Side-chain edits in a minibinder against a Leptospira HEPN domain protein

The target is a HEPN domain-containing protein from Leptospira, of which the sequence used may be one domain. Its site consists of helical surface and an adjoining acidic loop, with hydrophobic side chains set among charged ones.

Target sequence: MLHNDPSSPIVWLTHAKSDLLLSKFYDSKEILLNQLCYHAQQSVEKSIKAILIQSKVNFKFTHNIKNLIASLPQEIEKPNFFKDLPILTDYAVSTRYPGDYEEILLSEYKTAIFLAQQTFDWAEAILKK

Starting binder, 91 residues: NPKKPATSEESRLAFKEIRKIQRRIMEKAAETSSDEKLKEKLEEILEEIFKAFLAQDGYINVKKLFRDRAQKIKDIGVSEEVIEVLEEAIN

Co-folded model of the target and the binder:
């Protein structure tokens, strides 16, 4: 299957899955938590974009999860954890370089990947029917 | 009065406050001890705080999240300096 068609909801979900898997690669302990949290944010962003594409909504490409959620059609039910998703936005915006962010704790990282998994599962369930 | 669900803005602000407090606690723990098992136990308790934060349906009370676990943090043997940081957060 081609993984480069931006009009395909499944392609967006496939990219979200890859980011989700990368975000969980803490076992090496050599990969910094800000890098893993970046991938958690990317998985959330792409999971939501998959549903926006499925819903044929025109949206601006943005890292701002709150804006992406606001673009979802009203008939799409949003689980309660959606209120917490915008906390991930900073991982794509402000955690790229030394000194630009405060150190990320393991507890914070585990929260980020939990939210990413929940969001991916939500998007996958919608695309299945 | 039943509690209203937290808004995204309230959740975001609470998350930042929890993160700030937890960072201060872990920084002080690292300054005052080289015991890796102590740090692991502390991280487990801090993870419980984030789990409780995510489970909240109503108004988020950050101080209570820490207060409810304050004795557990003290019991693992953190330094007096760590206890002082914790007490500032819950008072």
């Amino acid at each position: 299957m081609l993984h480069n068609d931006p009009s395909s909801p499944i392609v967006w979900l496939t990219h979200a899955k890859s980011d989700l898997l990368l975000s969980k690669f803490y076992d090496s302990k050599e990969i910094l938590l800000n890098q893993l949290c970046y991938h958690a944010q990317q998985s959330v962003e792409k999971s939501i974009k998959a549903i926006l594409i499925q819903s044929k909504v025109n949206f601006k490409f943005t890292h701002n999860i709150k804006n992406l959620i606001a673009s979802l059609p009203q008939e799409i039910e949003k689980p309660n954890f959606f209120k917490d998703l915008p906390i991930l936005t900073d991982y794509a915006v402000s955690t790229r370089y030394p000194g630009d962010y405060e150190e990320i704790l393991l507890s914070e990282y585990k929260t980020a990947i939990f939210l990413a998994q929940q969001t991916f599962d939500w998007a996958e369930a919608i695309l299945k029917k | 009065n039943p509690k209203k669900p937290a808004t995204s803005e309230e959740s975001r602000l609470a998350f930042k406050e929890i993160r700030k407090i937890q960072r201060r606690i872990m920084e002080k723990a690292a300054e005052t001890s080289s015991d890796e098992k102590l740090k692991e136990k502390l991280e487990e308790i801090l993870e419980e705080i984030f789990k409780a934060f995510l489970a909240q349906d109503g108004y988020i009370n950050v101080k209570k999240l820490f207060r409810d676990r304050a004795q557990k943090i003290k019991d693992i043997g953190v330094s007096e300096e760590v206890i002082e940081v914790l007490e500032e957060a819950i008072n």

Binding was never measured, and every structure and outcome described here is a computed prediction. In the starting model, binder helix 1 runs from target Lys83 and Asp84, past Ile87 and Glu108, to the loop spanning Glu102 to Leu105. Binder helix 2 lies along the target helix bearing Ser107, Lys110, Thr111 and Phe114. Each candidate is an edited copy of the current lead, initially the starting binder, and is compared with it.

1. The edit p.Arg23Glu gives a poorer predicted binder. Arg23, in binder helix 1, forms a salt bridge with target Glu102 and a hydrogen bond to the Glu103 backbone, whereas the candidate cannot be placed reliably on the target. The acidic loop probably repels the new glutamate.

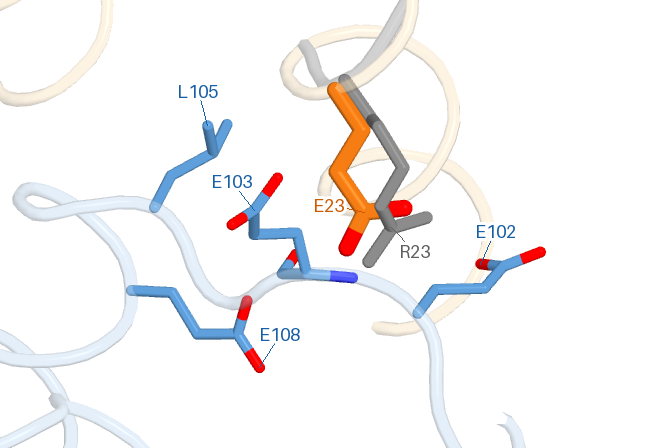
Edit p.Arg23Glu overlaid on the earlier pose, with the old side chain gray, the new one orange, and target Glu102, Glu103, Leu105 and Glu108 blue. The close-ups each come from a single predicted structure, whose polar contacts are dashed; a bond that most other predictions lack is treated as absent in the text.

2. The edit p.Gln22Asp is expected to reduce affinity. Binder Gln22 hydrogen-bonds to target Ser107 from helix 1, and with aspartate the binding arrangement becomes uncertain. Shorter reach, added negative charge or both could be responsible.

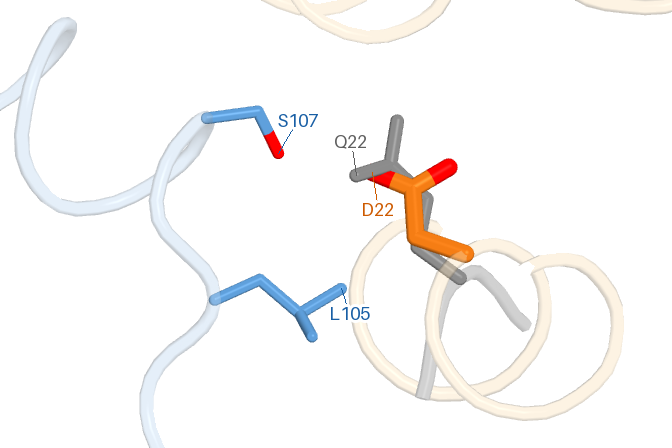
Edit p.Gln22Asp beside target Leu105 and Ser107.

3. With p.Ser8Tyr, the candidate is a poorer predicted binder. The small hydroxyl side chain of binder Ser8, early in helix 1, hydrogen-bonds to the backbone of target Lys83. Tyrosine yields no dependable complex, perhaps because its ring cannot fit so near the target's main chain.

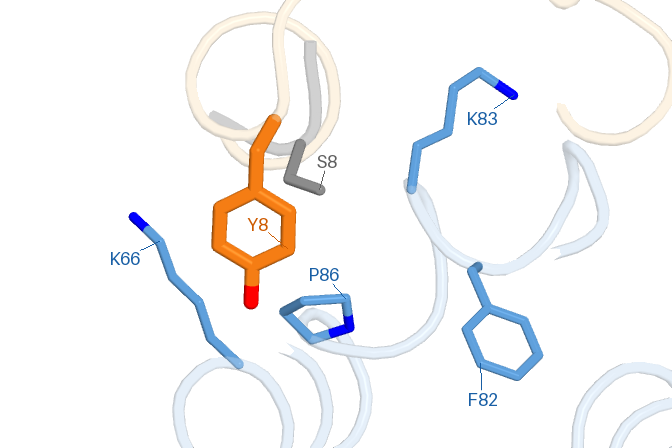
Edit p.Ser8Tyr overlaid on the earlier pose, near target Lys66, Phe82, Lys83 and Pro86.

4. The edit p.Glu47Ala leaves predicted affinity about the same. Glu47, in binder helix 2, lies against target Lys110 and forms a salt bridge with it, while alanine touches target Ser107 instead. Either the ion pair contributes little or the new contact offsets its loss. The edit is not retained.

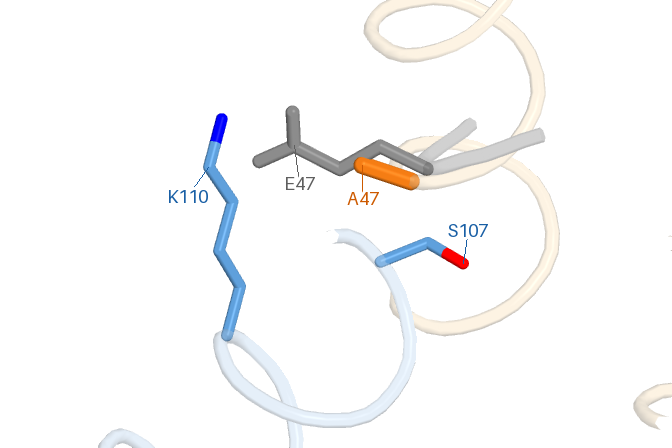
Edit p.Glu47Ala with target Ser107 and Lys110.

5. The edit p.Arg19Lys is expected to reduce affinity. Arg19, in binder helix 1, rests on target Glu108 and pairs with its charge, but the lysine candidate has no well-defined placement. Since the charge is preserved, the longer reach and broader hydrogen-bonding group of arginine appear to matter.

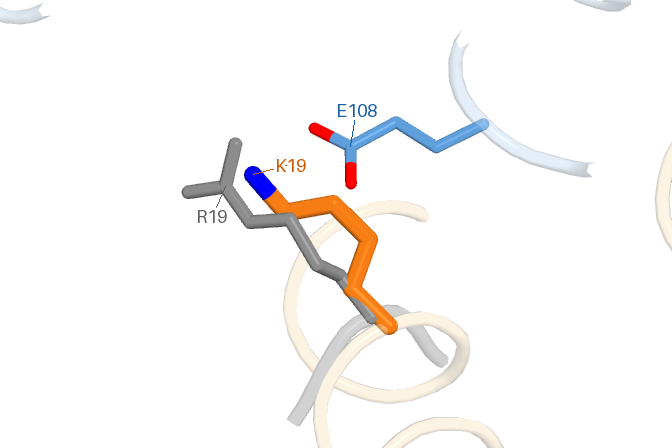
Edit p.Arg19Lys beside target Glu108.

6. The candidate carrying p.Phe15Tyr is a poorer predicted binder. The ring of Phe15, in binder helix 1, sits against target Ile87 and Glu108, and adding a hydroxyl leaves the docking unresolved. That group may lack room, or may be buried without a hydrogen-bond partner.

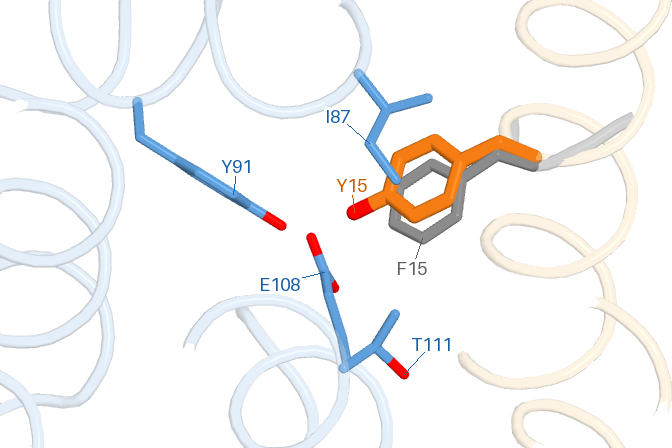
Edit p.Phe15Tyr overlaid on the earlier pose, among target Ile87, Tyr91, Glu108 and Thr111.

7. Together, p.Met26Tyr and p.Leu54Lys are expected to reduce affinity. Binder Met26 covers target Leu105 from helix 1, while binder Leu54, in helix 2, nestles among target Asp84, Thr111, Phe114 and Leu115. No reliable complex emerges after the edits. Placing a charge in that largely nonpolar patch is plausibly costly, but its effect cannot be separated from that of the bulkier tyrosine.

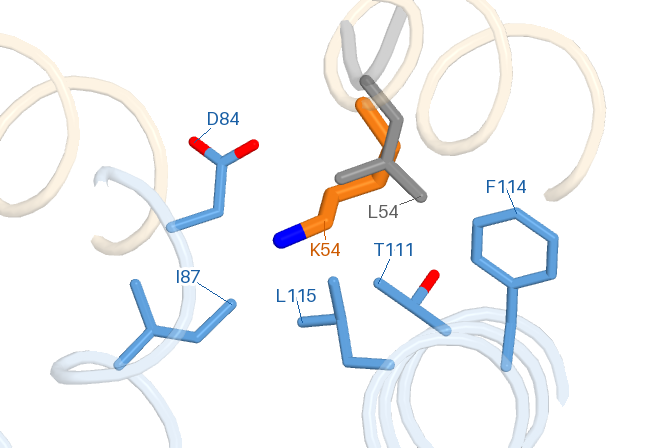
Edit p.Leu54Lys overlaid on the earlier pose, with target Asp84, Ile87, Thr111, Phe114 and Leu115.

8. The edit p.Gln22Asn produces a poorer predicted binder. The hydrogen bond from binder Gln22 to target Ser107 gives way to an uncertain interface. Asparagine keeps a neutral amide but, like aspartate, is one carbon shorter than glutamine, so lost reach is the simplest inference for both.

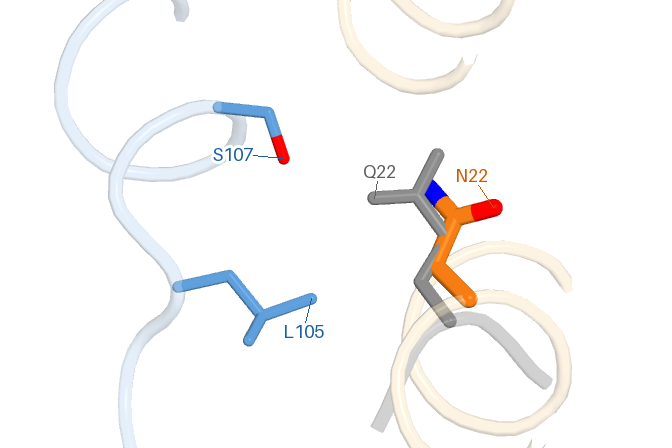
Edit p.Gln22Asn beside target Leu105 and Ser107.

9. With p.Glu47Ser, expected affinity is essentially unchanged, and the current lead stands. Like alanine, serine trades the salt bridge with target Lys110 for contact with target Ser107. The agreement suggests that this ion pair is dispensable, as solvent-exposed ones often are.

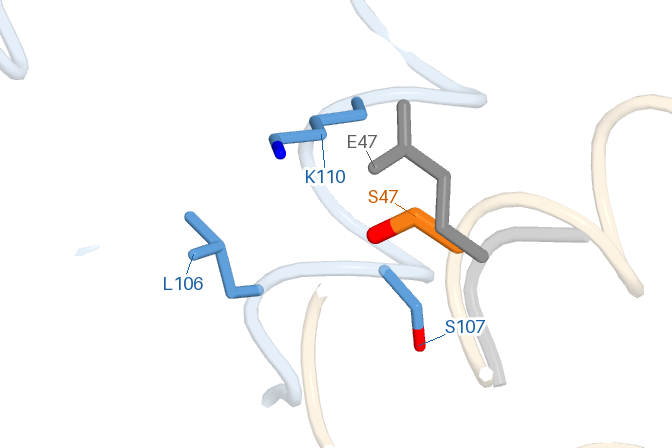
Edit p.Glu47Ser with target Leu106, Ser107 and Lys110.

10. Combining p.Phe15Leu and p.Leu46Tyr gives a poorer predicted binder. In the current lead, binder Phe15 contacts target Ile87 and Glu108, and binder Leu46, in helix 2, only grazes target Ser107. The candidate cannot be positioned with confidence. Leucine may fill the ring's space poorly, or tyrosine may crowd its neighbours.

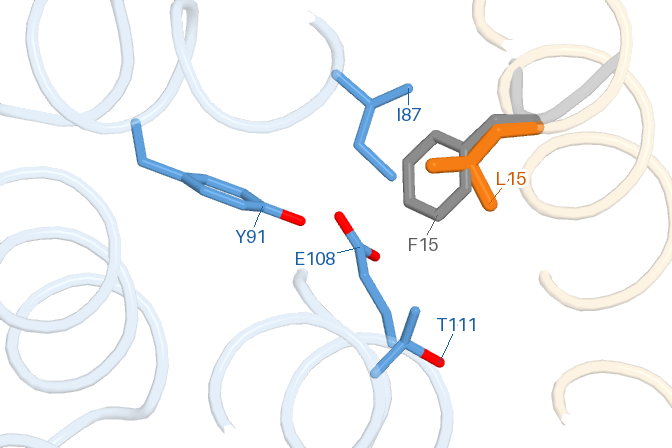
Edit p.Phe15Leu overlaid on the earlier pose, among target Ile87, Tyr91, Glu108 and Thr111.

11. The edit p.Ala30Arg is expected to enhance affinity. Ala30, late in binder helix 1, makes no consistent target contact, whereas arginine reaches target Glu103 and forms a salt bridge. A long, positive side chain apparently extends the interface along the acidic loop. This candidate becomes the current lead.

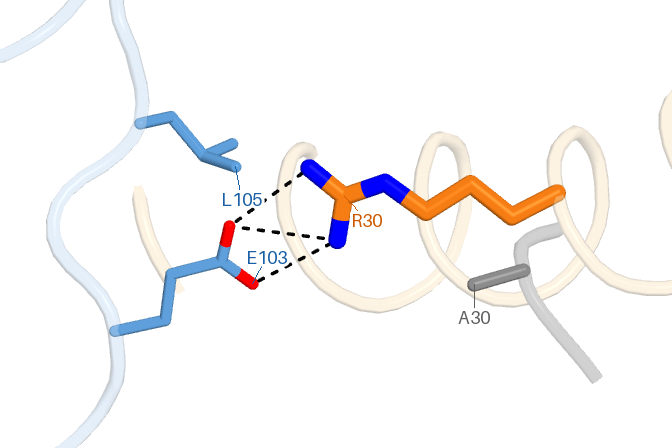
Edit p.Ala30Arg with target Glu103 and Leu105.

12. The pair p.Phe15Val and p.Leu46Ala makes a far poorer predicted binder. The edits remove the binder ring that meets target Ile87 and Glu108 and shorten a leucine that skims target Ser107, leaving no credible docking. Every replacement of Phe15 has fared worse, which suggests a close fit for the ring, although the alanine may also loosen the binder's own packing.

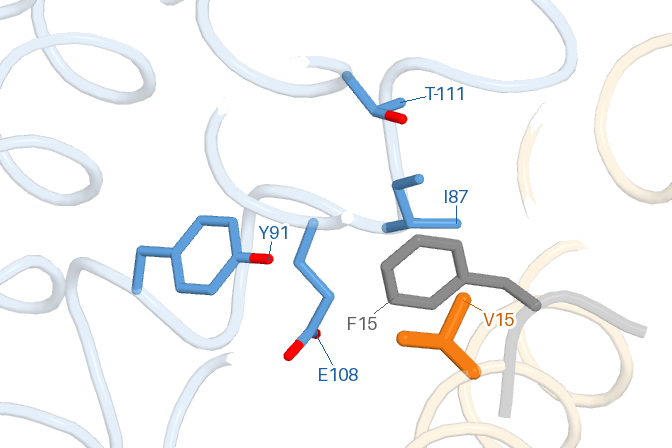
Edit p.Phe15Val among target Ile87, Tyr91, Glu108 and Thr111.

13. The edits p.Met26Leu and p.Asp57Thr are jointly expected to reduce affinity. Leucine only brushes target Leu105, against which methionine sat closely. At binder loop position 57, marginal contact with target Asn80 becomes marginal contact with Asn80 and Lys83. Binder Arg19 gains contact with target Leu105, but binder Arg30 loses its salt bridge to target Glu103. A looser hold on the target loop may explain the result, though neither edit is tested alone.

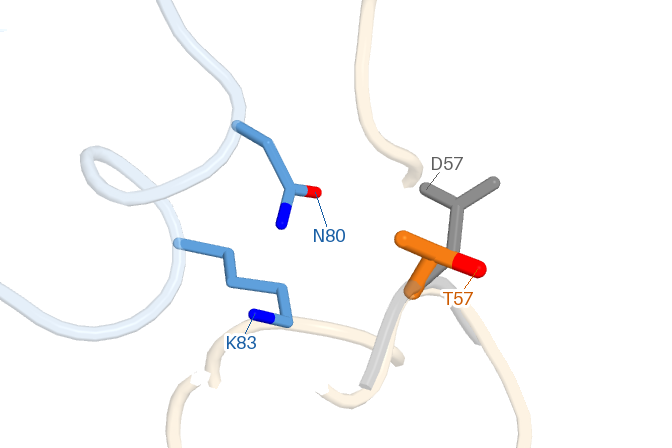
Edit p.Asp57Thr near target Asn80 and Lys83.

14. With p.Arg23Ile and p.Phe50Asn, the candidate is a better predicted binder and becomes the current lead. Binder Ile23 keeps the contact with target Leu105 but gives up arginine's salt bridges to Glu102 and Glu108 and its bond to the Glu103 backbone. In helix 2, binder Phe50 lay against target Ser107, Glu108 and Thr111, whereas asparagine hydrogen-bonds to the Ser107 backbone and to Thr111. Elsewhere, binder Arg12 pairs with target Asp90, and binder Phe15 and Phe53 meet target Thr111 and Ile87, respectively. Binder Glu43 and Leu54 lose their respective contacts with target Leu106 and Leu115. An amide plausibly suits these polar target groups, and isoleucine the nonpolar Leu105, but neither edit can be credited separately.

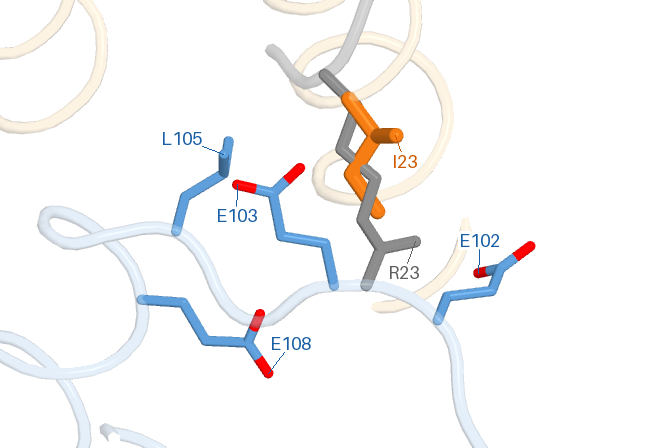
Edit p.Arg23Ile with target Glu102, Glu103, Leu105 and Glu108.

15. The combination of p.Arg12Glu and p.Arg19Leu is expected to reduce affinity greatly. In the current lead, binder Arg12 pairs with target Asp90, while binder Arg19 bridges target Glu102 and Glu108 and hydrogen-bonds to the Glu103 backbone. The candidate has no trustworthy bound model. One edit would set an acid against an acid and the other would deprive carboxylates of their partner, so both may contribute.

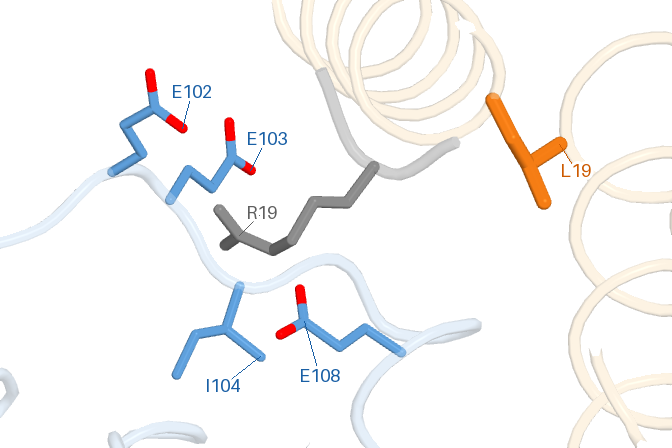
Edit p.Arg19Leu overlaid on the earlier pose, with target Glu102, Glu103, Ile104 and Glu108.

16. The edit p.Glu43Val yields a far poorer predicted binder. Glu43, in binder helix 2, hydrogen-bonds to the backbone of target Ser107, whereas valine simply leans on target Leu106 and Ser107. Packing also shifts: target Ile87 exchanges binder Phe53 for Arg12, target Thr111 exchanges binder Leu54 for Asn50, and Leu54 regains target Leu115. Covering a backbone group without bonding to it may be costly, but the contacts do not fully explain so large an effect.

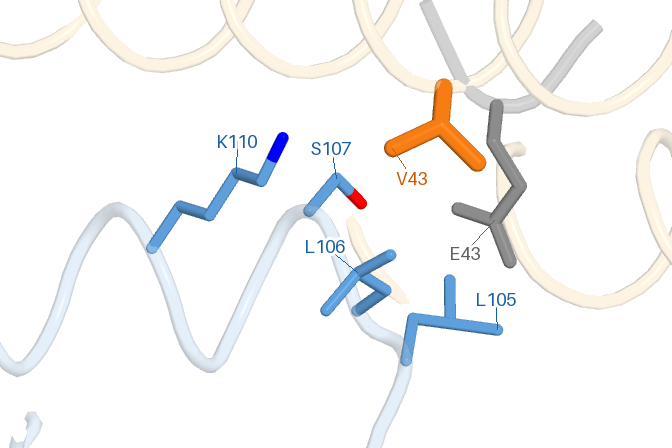
Edit p.Glu43Val with target Leu105, Leu106, Ser107 and Lys110.

17. The edit p.Ser11Arg is expected to enhance affinity and is carried forward. Ser11, in binder helix 1, hydrogen-bonds to target Asp84. Arginine forms a salt bridge there and lies along both Asp84 and target Lys83. That lysine also gains a backbone hydrogen bond with binder Leu54 and a salt bridge with binder Asp57, while binder Phe53 leaves target Ile87. The gains seem to outweigh the close approach of the arginine and lysine charges.

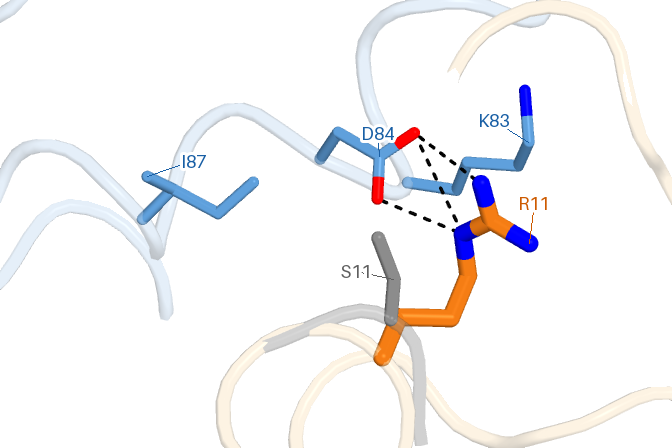
Edit p.Ser11Arg with target Lys83, Asp84 and Ile87.

18. The candidate with p.Arg30Glu and p.Asp57Glu is a poorer predicted binder. Binder position 30 loses its salt bridge to target Glu103 and finds no lasting contact. Binder Asp57 hydrogen-bonded to target Asn80 and paired with Lys83, but glutamate scarcely reaches Asn80. The backbone hydrogen bond between binder Leu54 and target Lys83 also disappears. These losses, which cannot be apportioned between the edits, presumably outweigh the separation of like charges on binder Glu27 and target Glu103.

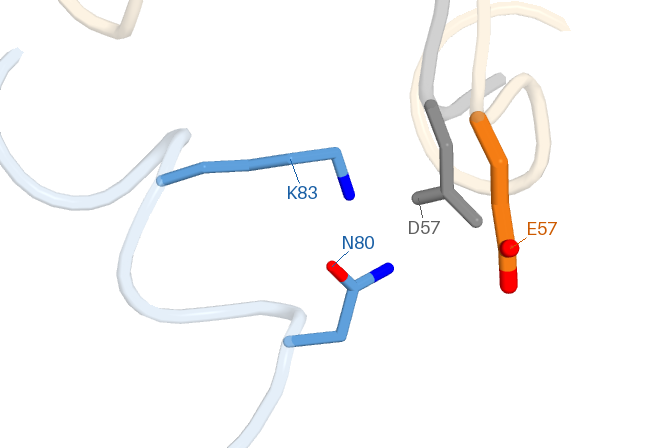
Edit p.Asp57Glu near target Asn80 and Lys83.

The best design overall is candidate 17, which carries p.Ser11Arg, p.Arg23Ile, p.Ala30Arg and p.Phe50Asn. It is a far better predicted binder than the start, and its interface is modelled with confidence.

Final sequence: NPKKPATSEERRLAFKEIRKIQIRIMEKARETSSDEKLKEKLEEILEEINKAFLAQDGYINVKKLFRDRAQKIKDIGVSEEVIEVLEEAIN

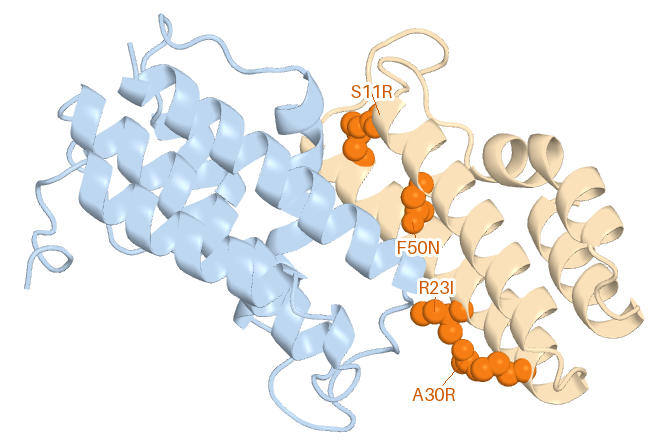
The final complex, with the target pale blue, the binder pale orange and the side chains that differ from the start as orange spheres.

Against this target, the predictions favor a first helix that presents arginines to the acidic surface: binder Arg11 to target Asp84, Arg12 to Asp90, Arg19 to Glu102 and Glu108, and Arg30 to Glu103. Among these charges they favor nonpolar contacts, with binder Phe15 against target Ile87, binder Ile23 and Met26 against target Leu105, and binder Leu54 against target Thr111 and Phe114. They also favor polar side chains of suitable length: binder Gln22, Glu43 and Asn50 around target Ser107, and binder Ser8 and Asp57 at target Lys83. Support for the residues at binder positions 12, 26, 50, 54 and 57, and for Ile23, rests on paired edits and modelled contacts. Binder position 47 tolerates alanine or serine.

The predictions disfavor introducing acids opposite the acidic loop, a bulky ring at binder position 8, a shorter side chain at 22 and valine at 43. Even conservative edits, such as tyrosine for Phe15 or lysine for Arg19, are expected to reduce affinity, which suggests that shape and reach must be matched along with charge.